The site on this NLP/P60 family lipoprotein from Staphylococcus caeli poses a mixed chemical problem. Aromatic rings lie among charged side chains and glycine-rich loops, so a binder has to cover nonpolar surface without leaving buried polar groups unpartnered. Every structure and outcome here is computed: a structural model judges each design, and nothing has been measured.

Target sequence: MNGPTKPDPDVKPNPSPDTTHSQDTAPVINTLDQNQQELVKYAKEQLGTPYKWGGSQMSNANQADGALDCSGLTQGLYKKIGFDLPRVTTEQVNAGKEVSKSEIQPGDLVFYNGTGHVAIYIGNDTVIHAPEENDVVKESPLNMMPVENVRRIL

Starting minibinder, 66 residues: DAARYRRIGERFYREMKALFPNAPEAAIAPDLFGYVRPGESDEENLARLRRQMLRAFPEYAALLLQ

This is the structural model for those sequences.
């Protein structure tokens, strides 16, 4: 229905016993949180994957056996949850909708240096990205460089 | 600034497309992070991009010998 690999219905620890007056047993935010949670999980599963110019090969979870460039990582992550992103950053910058940095949420694409680099926001002022040759997919601060653009796909 | 990175990327793309018209877009429209240094000239950055592209795609380095 919404992508082949999702979704756990988001089970709050406590649907309140008194929510019967509201038909909203799970807020819309919890549905978005499921995609956000899956993307963050999948992004973390790519940690340690070697950077490769033009790389499109996702690793098996936590095996670091793939090879990715920055836009190959974001494309592969979104494909796992049923969204098709363009292959290169100069096109990914137009995907989804632009949101302000102050409204950033997990799953948002973060662009640096114009369209020269893309990362995925994972919360807590942290991104995951495939940074550069001779390095690996890693966590970095959101503000490691000036944020130029934020795109929400979800 | 973003405009400089766009100019460098466009120059690199144009050069690589002319040299390697059948190259995949991922090879010639790269992520510029880590290859463009703000304190270096555009020419130094383009030279770095060329070296890294040919390292990643050694088949294209062989084509330059023809």
């Amino acid at each position: 229905m919404n992508g082949p690999t999702k979704p756990d219905p988001d089970v709050k620890p406590n649907p309140s016993p008194d929510t019967t007056h509201s038909q909203d047993t799970a807020p819309v935010i919890n549905t978005l949180d499921q995609n956000q949670q899956e993307l963050v999980k999948y992004a973390k599963e790519q940690l340690g994957t070697p950077y490769k110019w033009g790389g499109s090969q996702m690793s098996n979870a936590n095996q670091a056996d793939g090879a990715l460039d920055c836009s190959g990582l974001t494309q592969g992550l979104y494909k796992k949850i049923g969204f098709d992103l363009p292959r290169v950053t100069t096109e990914q910058v137009n995907a989804g909708k632009e949101v302000s940095k102050s409204e950033i949420q997990p799953g948002d694409l973060v662009f640096y240096n114009g369209t020269g680099h893309v990362a995925i926001y994972i919360g807590n002022d942290t991104v995951i990205h495939a940074p550069e040759e001779n390095d690996v997919v890693k966590e970095s601060p959101l503000n490691m460089m000036p944020v130029e653009n934020v795109r929400r796909i979800l | 600034d973003a405009a400089r990175y766009r100019r460098i990327g466009e120059r690199f793309y144009r050069e690589m497309k002319a040299l390697f018209p059948n190259a995949p877009e991922a090879a010639i429209a790269p992520d510029l992070f880590g290859y463009v240094r703000p304190g270096e000239s555009d020419e130094e950055n383009l030279a770095r991009l060329r070296r890294q592209m040919l390292r990643a795609f050694p088949e294209y380095a062989a084509l330059l010998l023809q």

In the starting model, binder F12 in helix 1 and L49, Q52, M53 and A56 in helix 2 gather around target W53. A binder loop including A26 to Y35 crosses the site, reaching target R87, C70, H117 and E133. Each variant is built on the incumbent, the best design so far, and compared with it. All substitutions are in the binder.

## Variant 1: A27K/L49Y

If we introduce A27K/L49Y, should we expect the binder to improve?

Prediction: No, expect a decline. In the incumbent, the backbone of loop residue A27 hydrogen-bonds to target W53, and L49 rests against the same tryptophan. The variant cannot be placed reliably on the target. Either larger side chain could crowd this region.

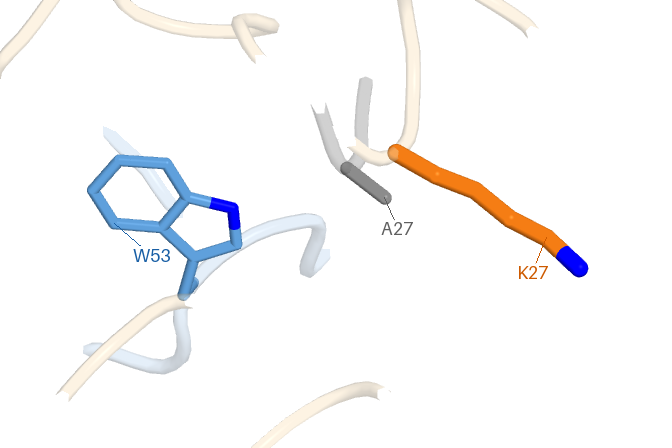
A27K near target W53, with the old side chain in gray, the new one in orange and target residues in blue. In every panel, a dashed line is a polar contact in that particular model; some don't hold up in repeat predictions, and the text doesn't count them.

## Variant 2: F12Y

After F12Y, does binding to the target go down?

Prediction: Yes, it falls sharply. Binder F12 lies against target W53, and with tyrosine the binding geometry becomes uncertain. Only a hydroxyl is added, which may be hard to accommodate in these surroundings.

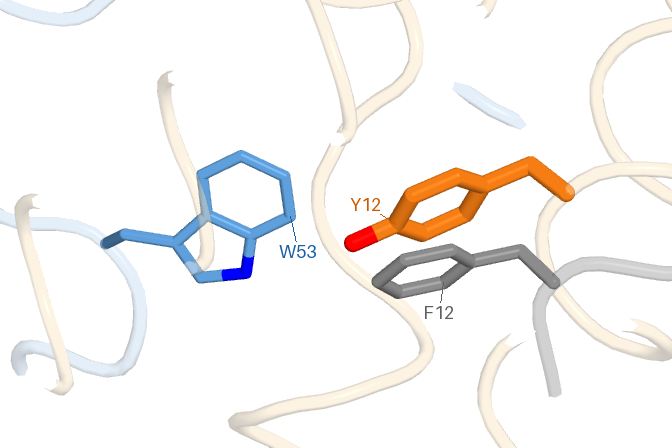
F12Y beside target W53.

## Variant 3: L32N/L49F

With L32N/L49F, is binding tightened or loosened?

Prediction: Loosened, by the look of it. Loop residue L32 leans on target G116 and pairs with it backbone to backbone, while L49 touches target W53. The variant has no dependable bound arrangement, leaving open whether lost nonpolar surface at 32 or added bulk at 49 is responsible.

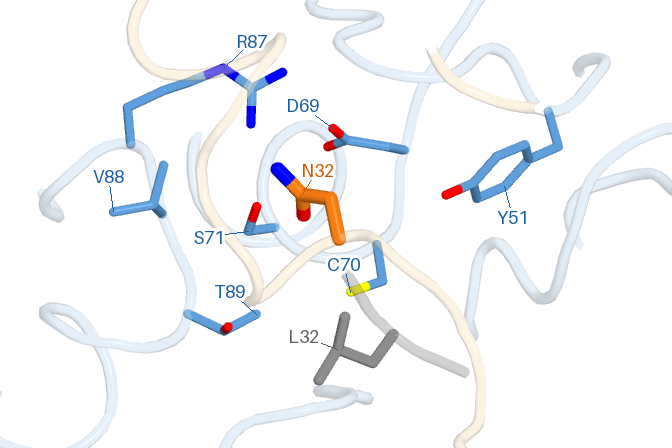
L32N, laid onto the earlier design's pose, with target D69, C70, R87 and V88 among the residues shown.

## Variant 4: F33L/M53R

Say whether F33L/M53R raises binding.

Prediction: It doesn't; it lowers it greatly. Loop residue F33 contacts target H117, H129, P131 and M145, and binder M53 meets target W53. The model cannot settle on a complex. A charge in place of methionine may disturb nonpolar packing, but the substitutions are not separated.

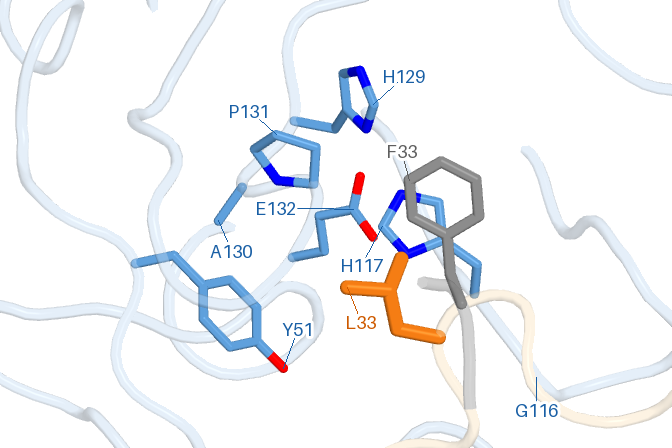
F33L among target residues including H117, H129 and P131.

## Variant 5: A2M

Evaluate the effect of A2M on affinity for the target.

Prediction: Affinity decreases. In helix 1, A2 only grazes target N113, G114 and E148, whereas methionine sits against them. However, binder Y35 loses its packing with target E133, and binder E25 approaches the like charge of target E91. The local gain seems to cost more elsewhere.

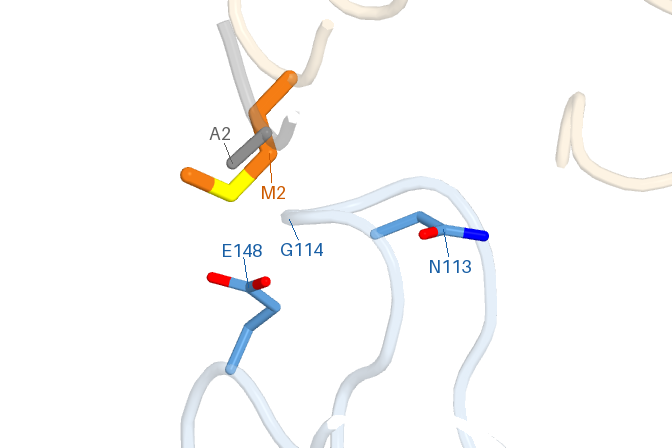
A2M with target N113, G114 and E148.

## Variant 6: D31W

Should we expect D31W to improve the binder?

Prediction: No, expect a steep decline. Loop residue D31 nestles against target C70 and hydrogen-bonds to its backbone. With tryptophan, the placement is unreliable. A large ring probably fits poorly here, and it cannot accept hydrogen bonds as a carboxylate does.

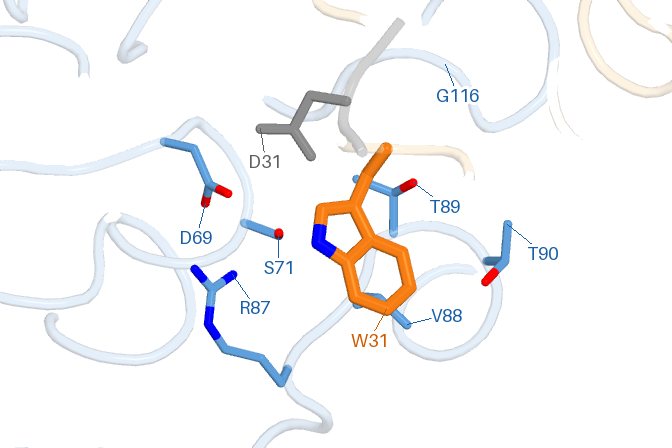
D31W, laid onto the earlier design's pose, near target residues including D69, S71 and R87.

## Variant 7: L49V

Does L49V reduce binding?

Prediction: Yes, it goes down. The contact between L49 and target W53 gives way to an uncertain complex. Valine is still nonpolar, but it is shorter and less favorable in a helix, so reach or helix stability may suffer.

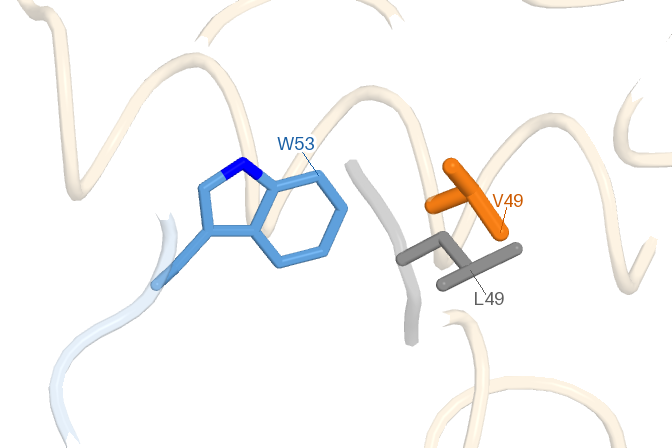
L49V next to target W53.

## Variant 8: L49F/Q52R

Does L49F/Q52R tighten or loosen binding?

Prediction: It appears to loosen it considerably. Both original helix 2 residues touch target W53, and the model offers no trustworthy position for the variant. Larger side chains may overfill the space around the ring, though neither is tested alone.

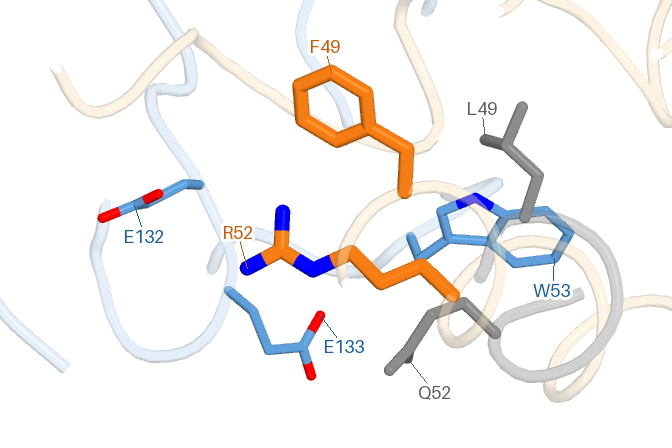
L49F/Q52R with target W53, E132 and E133.

## Variant 9: M53A

Say whether M53A strengthens binding.

Prediction: It doesn't; it weakens it greatly. Binder M53 presses against target W53, and with alanine the bound structure is in doubt. No charge or bulk is added, which suggests that methionine's own nonpolar packing matters.

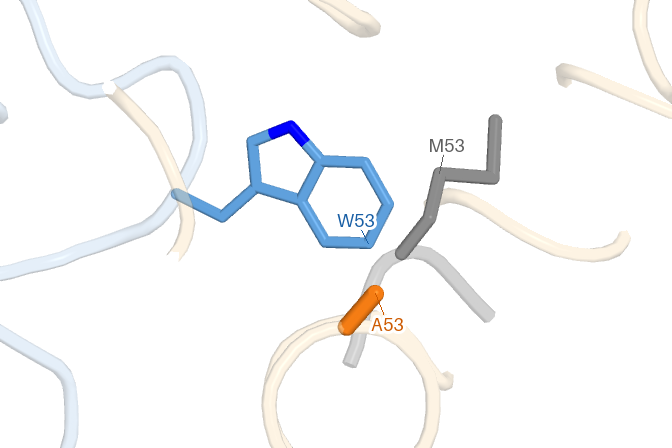
Binder M53A beside target W53.

## Variant 10: L49Q

What effect does L49Q have on affinity?

Prediction: Affinity decreases. An amide replaces the leucine touching target W53, and the complex is again poorly defined. Every variant altering L49 has declined, whether the replacement is aromatic, smaller or polar, so leucine's shape and nonpolar character probably both count.

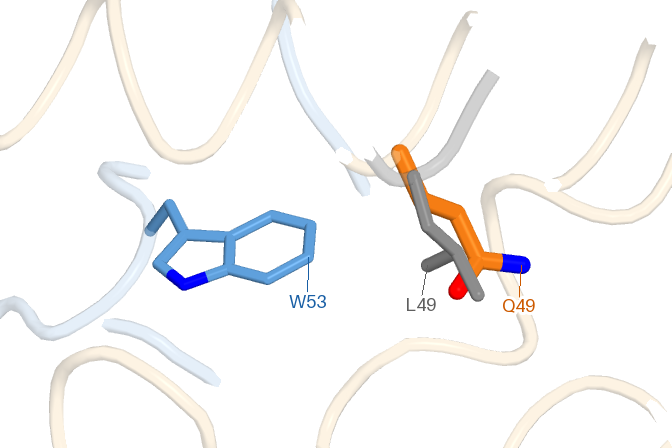
L49Q near target W53.

## Variant 11: P30N

If we introduce P30N, should the binder improve?

Prediction: No, expect a decline. Loop residue P30 lies on target W53; with asparagine, the model is unsure how the proteins meet. Proline offers a nonpolar ring and restrains the backbone, and losing either could matter.

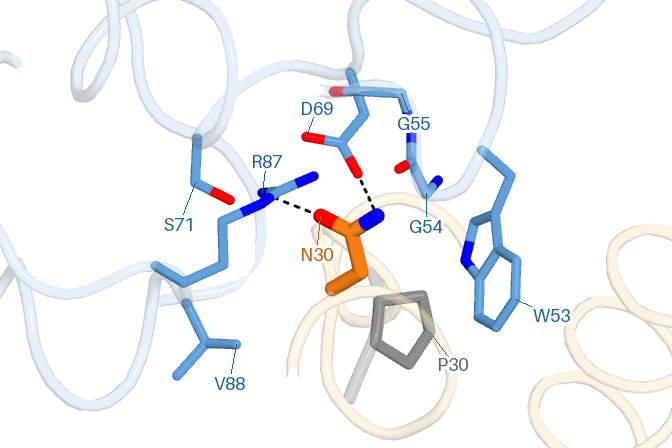
P30N with target residues including W53, G54 and R87.

## Variant 12: F12Y/A26E

After F12Y/A26E, does binding go down?

Prediction: No, it goes up instead. Y12 keeps the contact with target W53. In the loop, A26 touches target R87, while E26 reaches both R87 and G54. Binder L32 gains target N113, P30 leaves W53, and Y35 shifts its packing from target Y51 and E133 to E132.

Since F12Y alone fares much worse on the same background, A26E makes the difference between the two variants. A carboxylate plausibly suits the neighboring arginine, although no salt bridge is modelled. Both substitutions enter the incumbent.

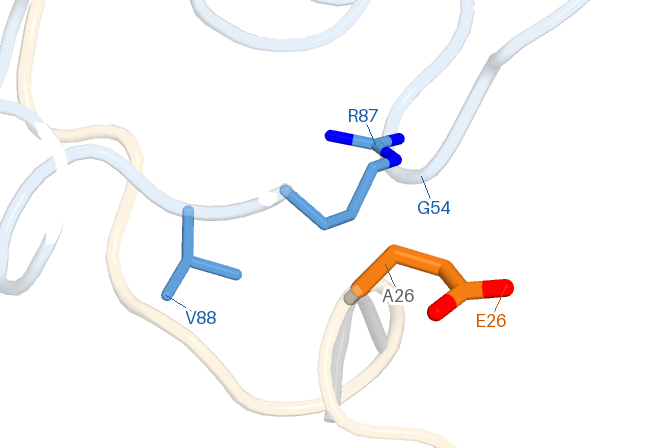
A26E with target G54, R87 and V88.

## Variant 13: R6A

With R6A, is binding tightened or loosened?

Prediction: Much loosened, by the look of it. In the incumbent, R6 extends from helix 1 to target G114. Alanine yields no reliable complex, perhaps because it is too short to support this edge of the interface.

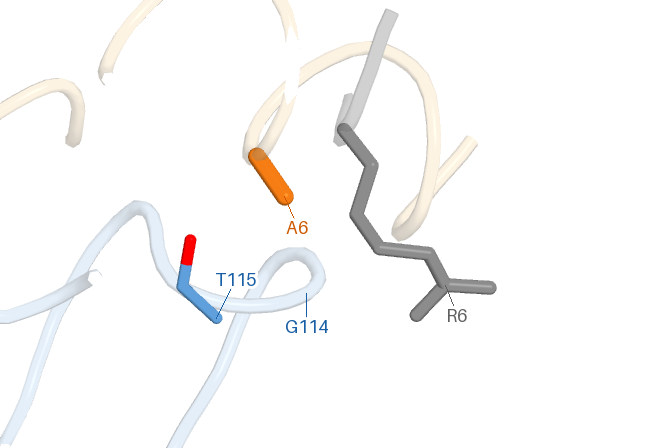
R6A near target G114 and T115.

## Variant 14: A56S

Say whether A56S raises binding.

Prediction: It doesn't; it lowers it. Serine preserves the helix 2 contact with target W53, but binder Y35 loses its packing on target E132 and its hydrogen bond to the E133 backbone. Binder E25 meets target V88 and nears the like-charged E91. The hydroxyl may unsettle a snug nonpolar fit.

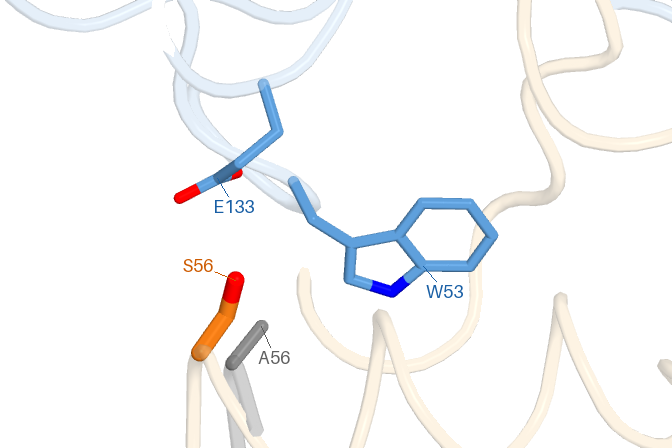
A56S with target W53 and E133.

## Variant 15: R6K/Q52Y

Evaluate the effect of R6K/Q52Y on affinity.

Prediction: Affinity decreases sharply. Lysine fails to hold arginine's contact with target G114. Y52 touches target W53 and E133 but lacks glutamine's hydrogen bond to E133. Binder P30 regains W53, yet A29 leaves target V88, L32 leaves N113, and D31 loses a hydrogen bond to H117. Positive charge at 6 seems insufficient to keep the G114 contact, though either substitution could cause the decline.

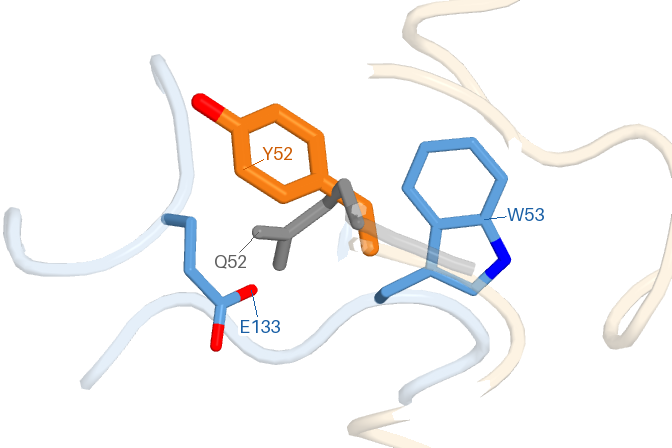
Q52Y with target W53 and E133.

## Variant 16: F33N

Should we expect an improvement from F33N?

Prediction: Yes, improvement expected. F33 spreads across target H117, H129, P131, E132, M144 and M145. Asparagine covers less, but stays against H117 and hydrogen-bonds to target N113 and the P131 backbone. Binder Y35 trades its bond to the target E133 backbone for one to the side chain and leaves E132, while L32 leaves N113.

Polar partners here appear to reward a small amide more than a broad ring. F33N joins the incumbent.

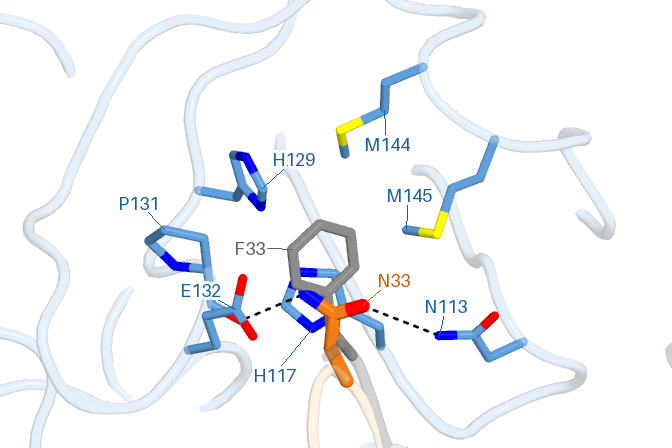
F33N among target residues including N113, H117 and P131.

## Variant 17: E10H

Does binding fall after E10H?

Prediction: No, it rises. Neither residue at this helix 1 position keeps in contact with the target. Around target W53, binder P30 gains packing and D31 a backbone hydrogen bond, while Y12 and L49 lose packing and A27 its backbone bond. These exchanges do not readily explain the gain, which is presumably indirect. E10H is carried forward.

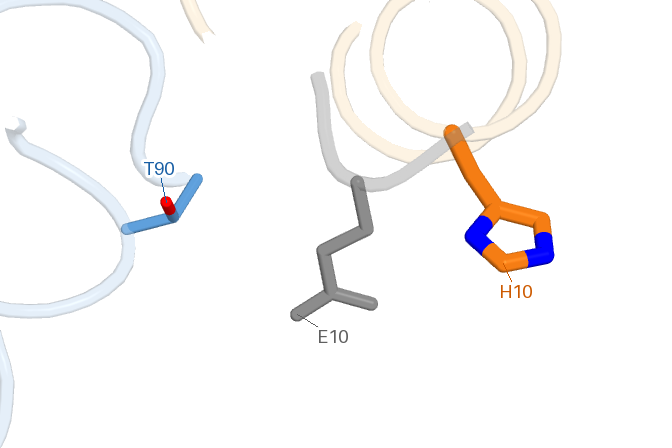
E10H, shown with target T90.

## Variant 18: Y12F/Q52E

Is binding tighter or looser with Y12F/Q52E?

Prediction: Seemingly neither. F12 sits against target W53, which Y12 now only brushes, and E52 touches that ring as Q52 does. Binder L49 regains W53, the backbone hydrogen bond to W53 passes from D31 to A27, and D31 gains packing on target H117. These modest changes may be harmless or may cancel. The incumbent stays.

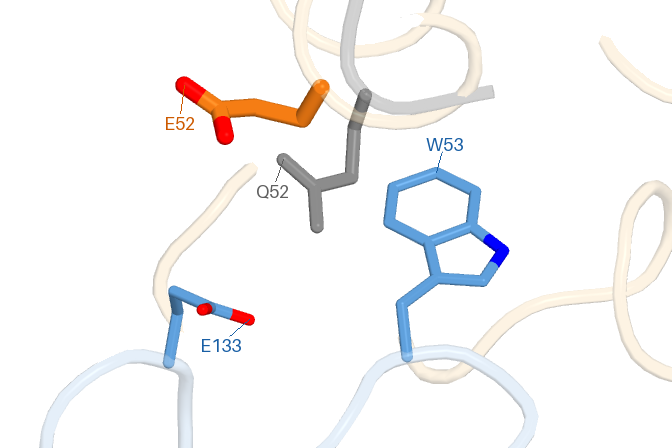
Q52E with target W53 and E133.

## Variant 19: N22D/M53F

Say whether N22D/M53F raises binding.

Prediction: It doesn't; it lowers it greatly. Loop position 22 makes no lasting target contact with either residue. Binder F53 scarcely reaches target W53, where methionine packs well. L49 regains that ring, but D31 loses its backbone hydrogen bond to it. A rigid phenyl group may fit worse than a flexible chain, although N22D could contribute.

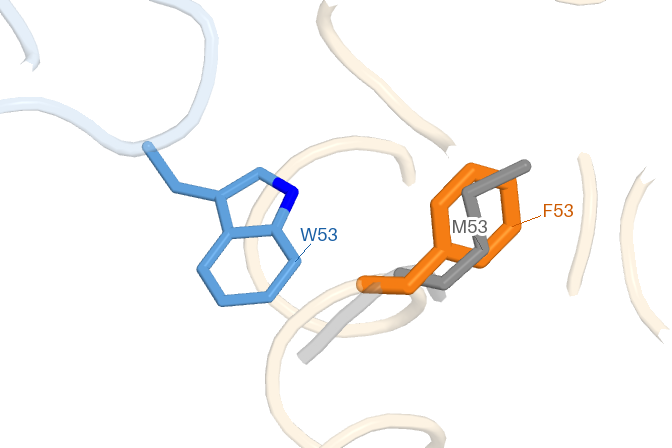
Binder M53F beside target W53.

## The resulting design

The best design is variant 17, carrying E10H/F12Y/A26E/F33N. It is predicted to bind far better than the starting design, and its interface is modelled with confidence.

Final sequence: DAARYRRIGHRYYREMKALFPNAPEEAIAPDLNGYVRPGESDEENLARLRRQMLRAFPEYAALLLQ

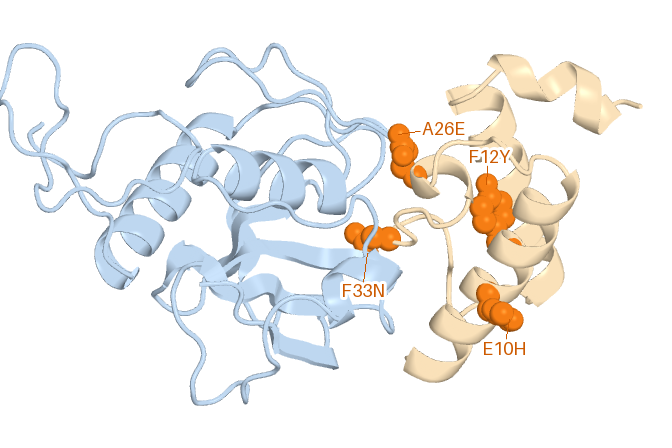
The whole final complex, with the target in pale blue, the binder in pale orange and side chains that differ from the start as orange spheres.

## What this target wants

The predictions favor a closely fitted enclosure for target W53, formed in the final model by binder P30, Y35, Q52, M53, A56 and F57. They favor proline at 30, flexible nonpolar methionine at 53 and alanine at 56. Leucine is preferred at 49, though its direct contact comes and goes. Position 12 can carry either phenylalanine or tyrosine, depending on the other residues.

Along the binder loop, the predictions favor compact polar side chains with specific partners: E26 beside target R87 and G54, D31 hydrogen-bonded to target Y51 and H117, and N33 bonded to target N113 and the P131 backbone. Binder L32 pairs with the target G116 backbone, while Y35 hydrogen-bonds to target E133 and R55 forms a salt bridge with it. In helix 1, arginine is favored at 6, against target G114, and histidine over glutamate at 10, for reasons that remain unclear.

The predictions disfavor shrinking R6 or M53, a bulky ring at 31, and polar replacements at 30, 49 or 56. Extra contact is not enough by itself: methionine at 2 touches more of the target and fares worse, while asparagine at 33 touches less and fares better.